Designing a minibinder for a bacterial class IV adenylate cyclase

The target is a bacterial class IV adenylate cyclase, with the sequence: MKRNVEIKAAVADLAAIEEKAAKLADQGPTILEQEDVFFRCPHGRLKLRRLSDRAELIAYERPDAAGPKQSRYVVYRTDDPDGLQNALTLALGVRGVVRKRRTLYLIGATRVHLDRVEGLGDFVELEVLLAEGQDPGEGFAAAQHLMAELGISKGQLVEGAYIDLLEKP

The starting design is a 79-residue minibinder: MDLTNEEAAEILSGMGEAAYDFQDLWEHLDPDDPESLAEMIEFLADYFEKNPEKRDTPPFQKALAYADSLAAELARKLQ

The site includes a target helix running through Pro136, Phe140, Gln144 and Ala148, strand residues such as Arg3, Val5 and Ile7, and loops carrying Lys69, Lys154 and Glu159. The binder meets it mainly with its first two helices. All structures and binding effects described here are computed, not measured. Each design is made from and compared with the reference, the best design so far, which is initially the starting sequence.

1. What happens on changing alanine 19 to isoleucine and aspartate 24 to glutamate? In the binder's second helix, Ala19 rests on the target's Phe140, while Asp24 forms a salt bridge with the target's Lys69 and lies near the like charge of its Glu159. Prediction: The pair impairs binding, and no reliable pose emerges. Isoleucine may crowd Phe140, or the longer acid may approach Glu159 too closely, but the two effects cannot be separated.

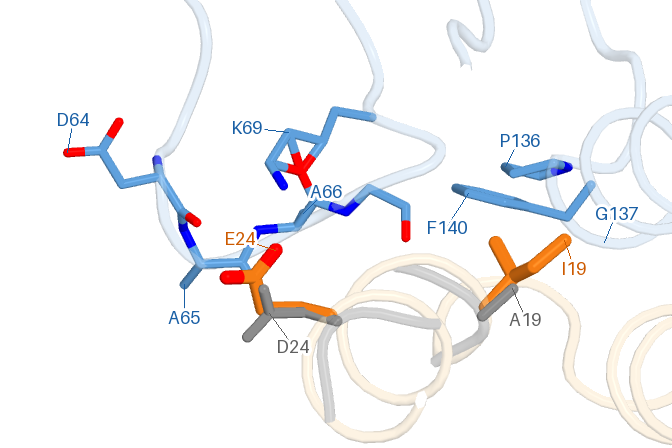
Alanine 19 to isoleucine and aspartate 24 to glutamate, overlaid on the reference pose near Phe140 and Lys69, with old side chains gray, new ones orange and target residues blue. Throughout, dashed lines are the polar contacts of just the one model drawn; a bond that most other predictions lack is treated as absent in the text.

2. How does the binder fare with alanine 9 to phenylalanine and alanine 19 to lysine? Ala9, in the first helix, sits against the target's Ala141, Gln144 and His145, and Ala19 against its Phe140. Prediction: This is a poorer predicted binder, with no dependable placement on the target. Both changes put large side chains where a methyl group fits, so either could hold the helices apart.

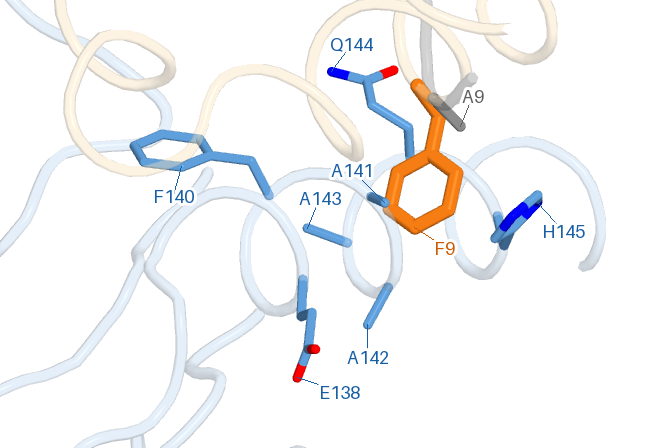
Alanine 9 to phenylalanine, overlaid on the reference pose near the target's Ala141, Gln144 and His145.

3. What does leucine 12 to lysine do? Leu12, in the first helix, lies against the target's Phe140 and Gln144. Prediction: Predicted affinity decreases, and the model cannot settle on a complex. A likely reason is that covering an aromatic ring suits a hydrocarbon side chain, whereas lysine's charge is costly to shield from water.

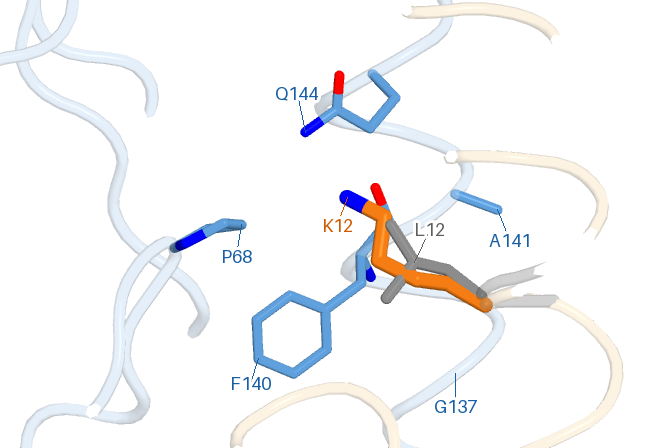
Leucine 12 to lysine, overlaid on the reference pose beside the target's Phe140 and Gln144.

4. What about alanine 9 to isoleucine with aspartate 24 to asparagine? Ala9 touches the target's Ala141, Gln144 and His145, and Asp24 lies between its Lys69 and Glu159. Prediction: The combination is predicted to be harmful and leaves the pose uncertain. Both designs that enlarge Ala9 suffer, which hints at limited room, although each includes a second change. Here asparagine also gives up the charge that pairs with Lys69.

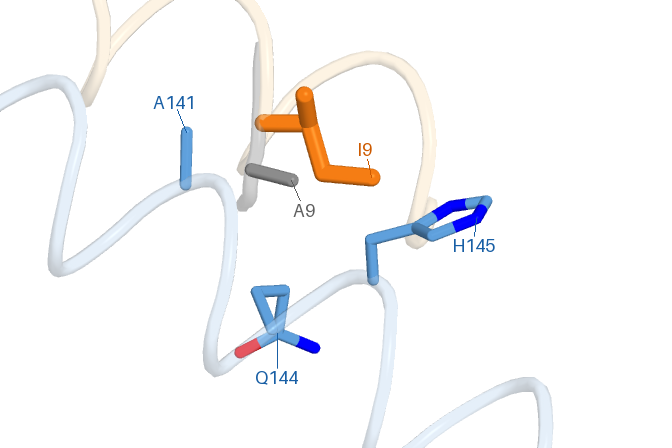
Alanine 9 to isoleucine, with the target's Ala141, Gln144 and His145.

5. What follows from asparagine 5 to phenylalanine? Asn5, early in the first helix, touches the target's Met147 and hydrogen-bonds to the backbone of its Ile152. Prediction: The change is predicted to improve binding, and this design becomes the reference. Phe5 nestles among the target's Gln144, Met147, Ala148, Ile152, Ser153, Lys154 and Leu157. Filling this partly hydrophobic pocket probably outweighs the lost hydrogen bond. Elsewhere, the binder's Tyr20 gains contact with Val5 and a hydrogen bond to the Asn4 backbone, and its Asp2 packs against Lys154.

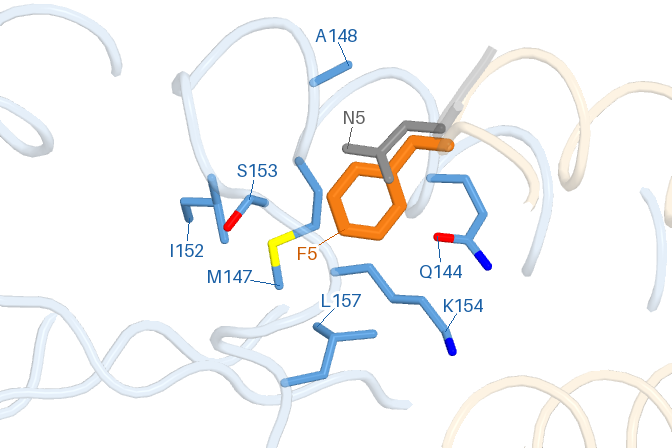
Asparagine 5 to phenylalanine, among the target's Met147, Ala148, Ile152, Lys154 and Leu157.

6. How does glutamine 23 to tyrosine turn out? From the second helix, Gln23 lies on the target's Phe140 and hydrogen-bonds to its Gln144. Prediction: Binding is predicted to weaken. Tyr23 keeps Phe140 and reaches the target's Ile7, and the binder's Ala9 picks up Gln144, but the hydrogen bond from position 23 is gone. The binder's Tyr20 also loses Asn4 and Val5, suggesting that the new ring unsettles its neighbour.

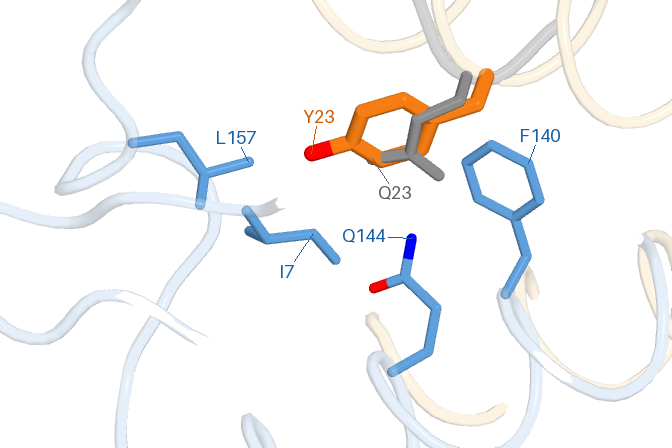
Glutamine 23 to tyrosine, with the target's Ile7, Phe140, Gln144 and Leu157.

7. What is the effect of alanine 19 to proline with aspartate 21 to alanine? Ala19 meets the target's Phe140, while Asp21 only grazes its Gly67. Prediction: Predicted affinity decreases sharply, and no trustworthy pose remains. Proline lacks the backbone hydrogen that helices use for bonding and could distort the second helix. That makes it the likelier cause, though neither change is tested alone.

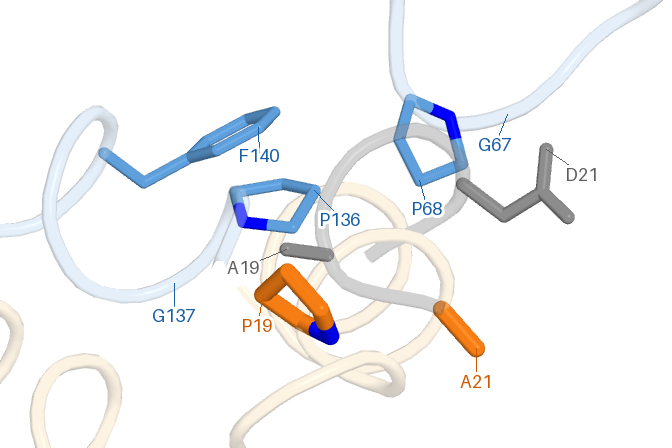
Alanine 19 to proline and aspartate 21 to alanine, near the target's Gly67, Pro136 and Phe140.

8. What comes of tyrosine 20 to alanine? Tyr20, in the second helix, hydrogen-bonds to the target's Asn4 backbone and contacts its Val5, Pro68, Pro136 and Phe140. Prediction: This is a much poorer predicted binder, which the model cannot place with confidence. Alanine removes both the ring and the hydroxyl, presumably leaving a gap between the target's strand and helix.

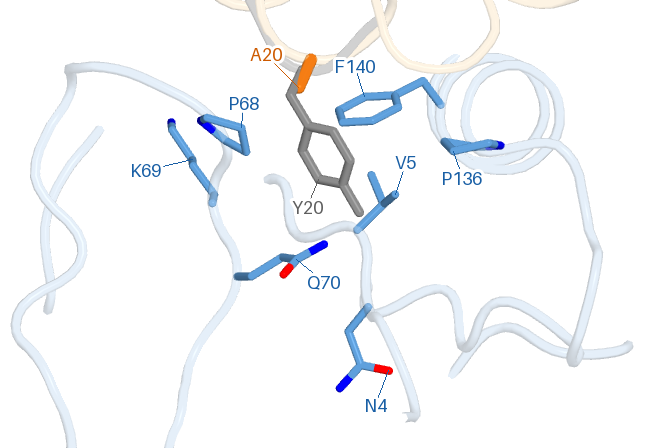
Tyrosine 20 to alanine, with the target's Asn4, Val5, Pro68, Pro136 and Phe140.

9. And tyrosine 20 to methionine? The change replaces the same ring, which bonds to the target's Asn4 and lies among Val5, Pro68, Pro136 and Phe140. Prediction: It is predicted to be very harmful, again without a reliable pose. Hydrophobic bulk alone seems insufficient, since flexible methionine offers neither a flat aromatic face nor a hydroxyl.

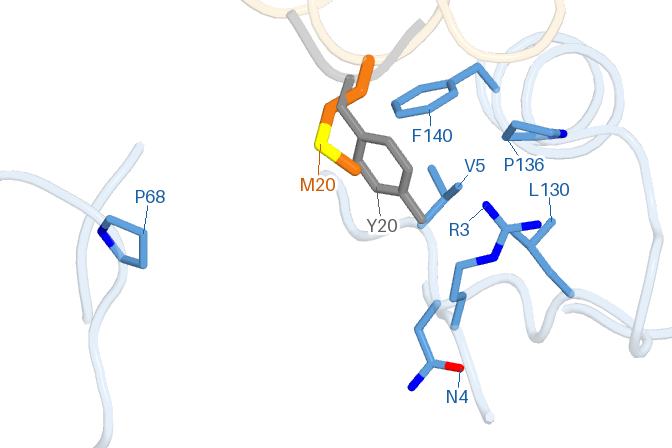
Tyrosine 20 to methionine, near the target's Asn4, Val5, Pro136 and Phe140.

10. Does glutamate 27 to asparagine make a difference? Glu27, further along the second helix, leans on the target's Leu157. Prediction: Predicted affinity decreases. Asn27 hydrogen-bonds to the target's Glu159 but leaves Leu157, and the binder's Tyr20 loses Val5 while its Ala9 gains Gln144. The new bond apparently does not repay the packing that the longer side chain provides.

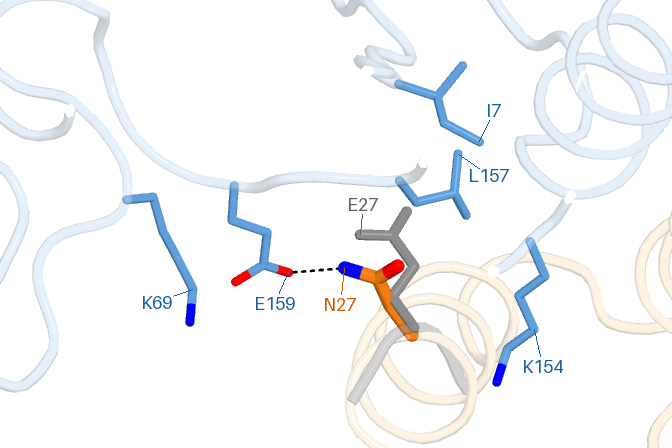
Glutamate 27 to asparagine, with the target's Leu157 and Glu159.

11. What happens with aspartate 24 to serine? In the present reference, Asp24 sits close to the target's Glu159, acid against acid. Prediction: This is a better predicted binder and becomes the reference. Ser24 hydrogen-bonds to Glu159, so a repulsion probably gives way to an attraction. Asparagine also removes the charge in design 4, but the accompanying change at Ala9 obscures its effect.

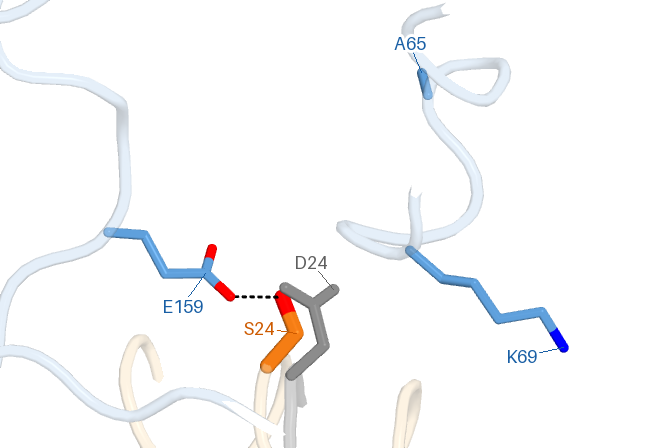
Aspartate 24 to serine, with the target's Lys69 and Glu159.

12. How does aspartate 21 to glutamate compare? Asp21 just brushes the target's Ala66. Prediction: The change is predicted to be harmless but brings no gain, so the reference stays. Glu21 finds no lasting partner on the target. Keeping the same charge at the edge of the interface plausibly alters little.

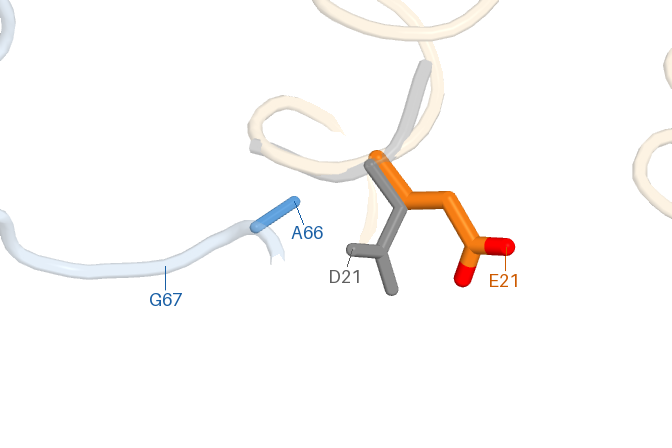
Aspartate 21 to glutamate, near the target's Ala66 and Gly67.

13. What do leucine 12 to isoleucine and glycine 16 to valine do together? Leu12 contacts the target's Phe140 and Gln144. Gly16, in the loop between the binder's first two helices, makes a backbone hydrogen bond to the target's Asp135. Prediction: The pair severely impairs binding, and no convincing complex forms. Valine may resist a backbone shape that glycine allows, or isoleucine's branching may spoil the fit against Phe140. Either could be responsible.

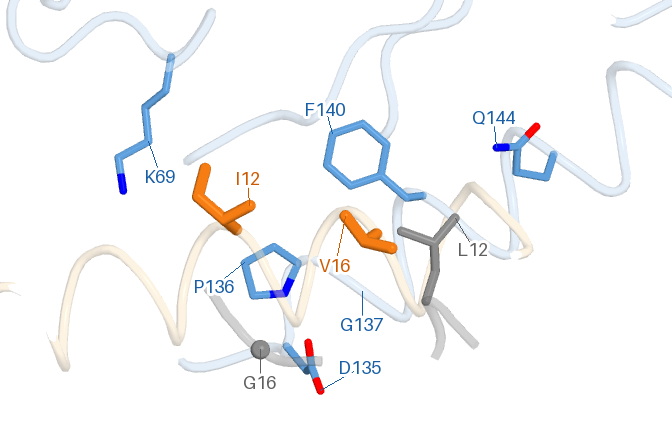
Leucine 12 to isoleucine and glycine 16 to valine, overlaid on the reference pose near the target's Asp135, Phe140 and Gln144.

14. How does tyrosine 20 to alanine fare now that Ser24 is present? Tyr20 still bonds to the target's Asn4 backbone and contacts its Val5, Pro136 and Phe140. Prediction: Predicted affinity falls steeply, and the pose is again uncertain. The serine's hydrogen bond evidently cannot stand in for the ring.

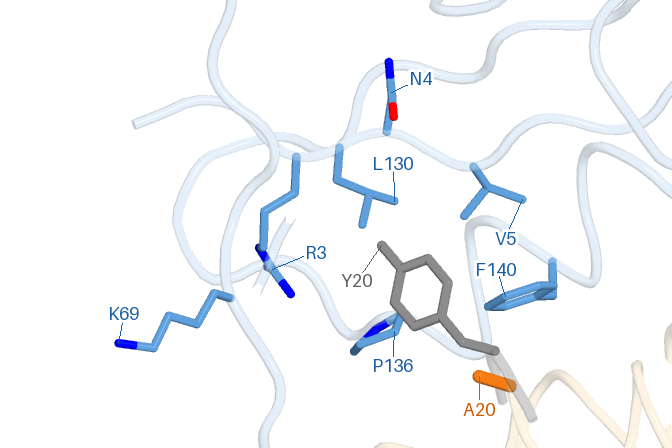
Tyrosine 20 to alanine, with the target's Asn4, Val5, Pro136 and Phe140.

15. What results from glutamate 6 to leucine with histidine 28 to lysine? Glu6, in the first helix, makes only glancing contact with the target's His145 and Ala148. His28, in the second, touches and hydrogen-bonds to the target's Glu159. Prediction: The pair is predicted to be helpful, and this design becomes the reference. Leu6 settles against His145 and Ala148, while Lys28 hardly reaches Glu159. The binder's Tyr20 gains Gln70, although Ala9 loses His145 and Asp2 no longer packs against Lys154. Leucine's hydrophobic contact is a plausible source of the gain, but lysine's charge near an acid could contribute too.

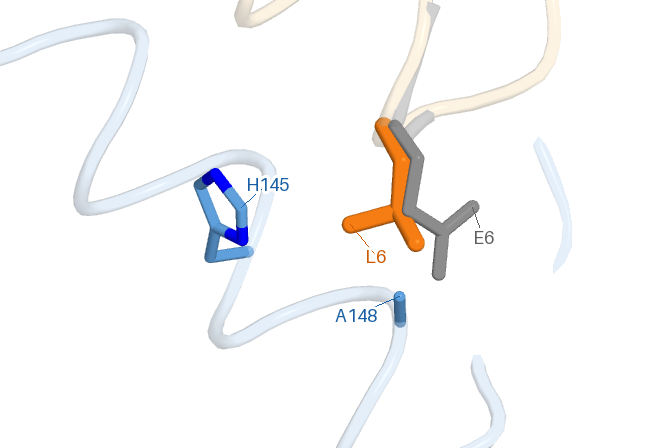
Glutamate 6 to leucine, with the target's His145 and Ala148.

16. What does glutamine 23 to tyrosine do in this reference? Gln23 now touches the target's Ile7 as well as Phe140, and hydrogen-bonds to its Gln144. Prediction: The result is a poorer predicted binder. Tyr23 retains Ile7 and Phe140 but forfeits the hydrogen bond, the likely cost. The binder's Trp26 gains Leu157, while its Tyr20 loses Gln70.

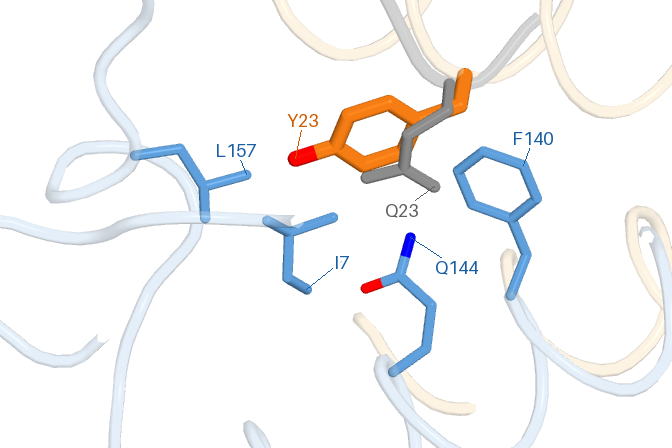
Glutamine 23 to tyrosine, beside the target's Ile7, Phe140 and Gln144.

17. What about glutamine 23 to phenylalanine? The starting point is the same Gln23, against the target's Ile7 and Phe140 and bonded to its Gln144. Prediction: The change is predicted to impair binding greatly. Phe23 contacts Ile7, Phe140 and Leu157 but cannot hydrogen-bond to Gln144. The binder's Asp2 regains packing with Lys154, yet Phe5 loses Ala148 and Tyr20 loses Val5 and Gln70. Both aromatic replacements seem to sacrifice a polar link and disturb other contacts.

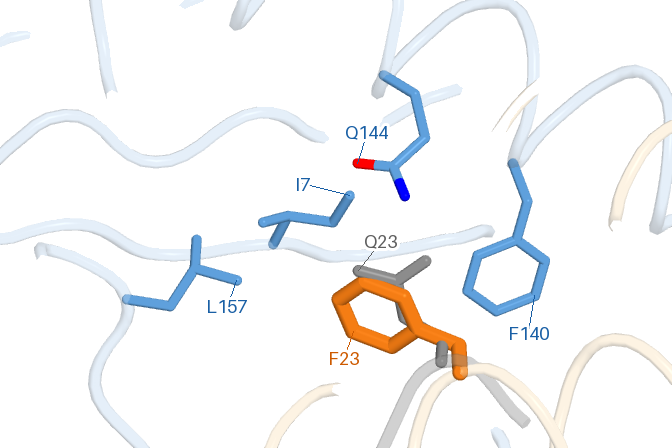
Glutamine 23 to phenylalanine, with the target's Ile7, Phe140, Gln144 and Leu157.

The best overall is design 15, a far better predicted binder than the start, with a confidently modelled interface. It carries asparagine 5 to phenylalanine, glutamate 6 to leucine, aspartate 24 to serine and histidine 28 to lysine.

Its sequence is: MDLTFLEAAEILSGMGEAAYDFQSLWEKLDPDDPESLAEMIEFLADYFEKNPEKRDTPPFQKALAYADSLAAELARKLQ

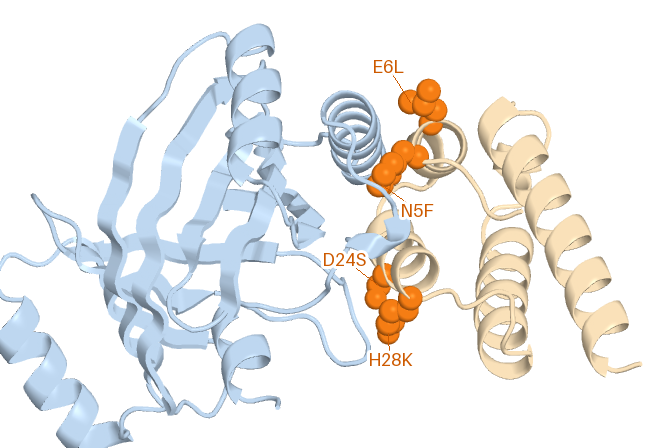
The final complex, with the target pale blue, the binder pale orange and the side chains that differ from the start as orange spheres.

What does this target want from a binder? The predictions favor two aromatic anchors: Phe5 in the pocket by the target's Met147, Ile152 and Leu157, and Tyr20 between its Val5, Pro136 and Phe140, bonded to the Asn4 backbone. They also favor the binder's Leu12 against Phe140, Gln23 bonded to Gln144, the long Glu27 against Leu157, and a small, neutral hydrogen-bond donor at position 24 facing Glu159. Leu6 and Lys28 are favored as a pair. The model retains salt bridges from the binder's Asp2, Glu17 and Asp21 to the target's Lys154, Arg3 and Lys69, respectively, along with Trp26 against Gln144 and Lys154, though their individual worth is not established.

The predictions argue against lysine at binder position 12, loss of the tyrosine at 20, aromatic rings at 23, an acid at 24 and the shorter asparagine at 27. Keeping Ala9, Gly16 and Ala19 small also looks prudent, although that evidence comes only from paired changes.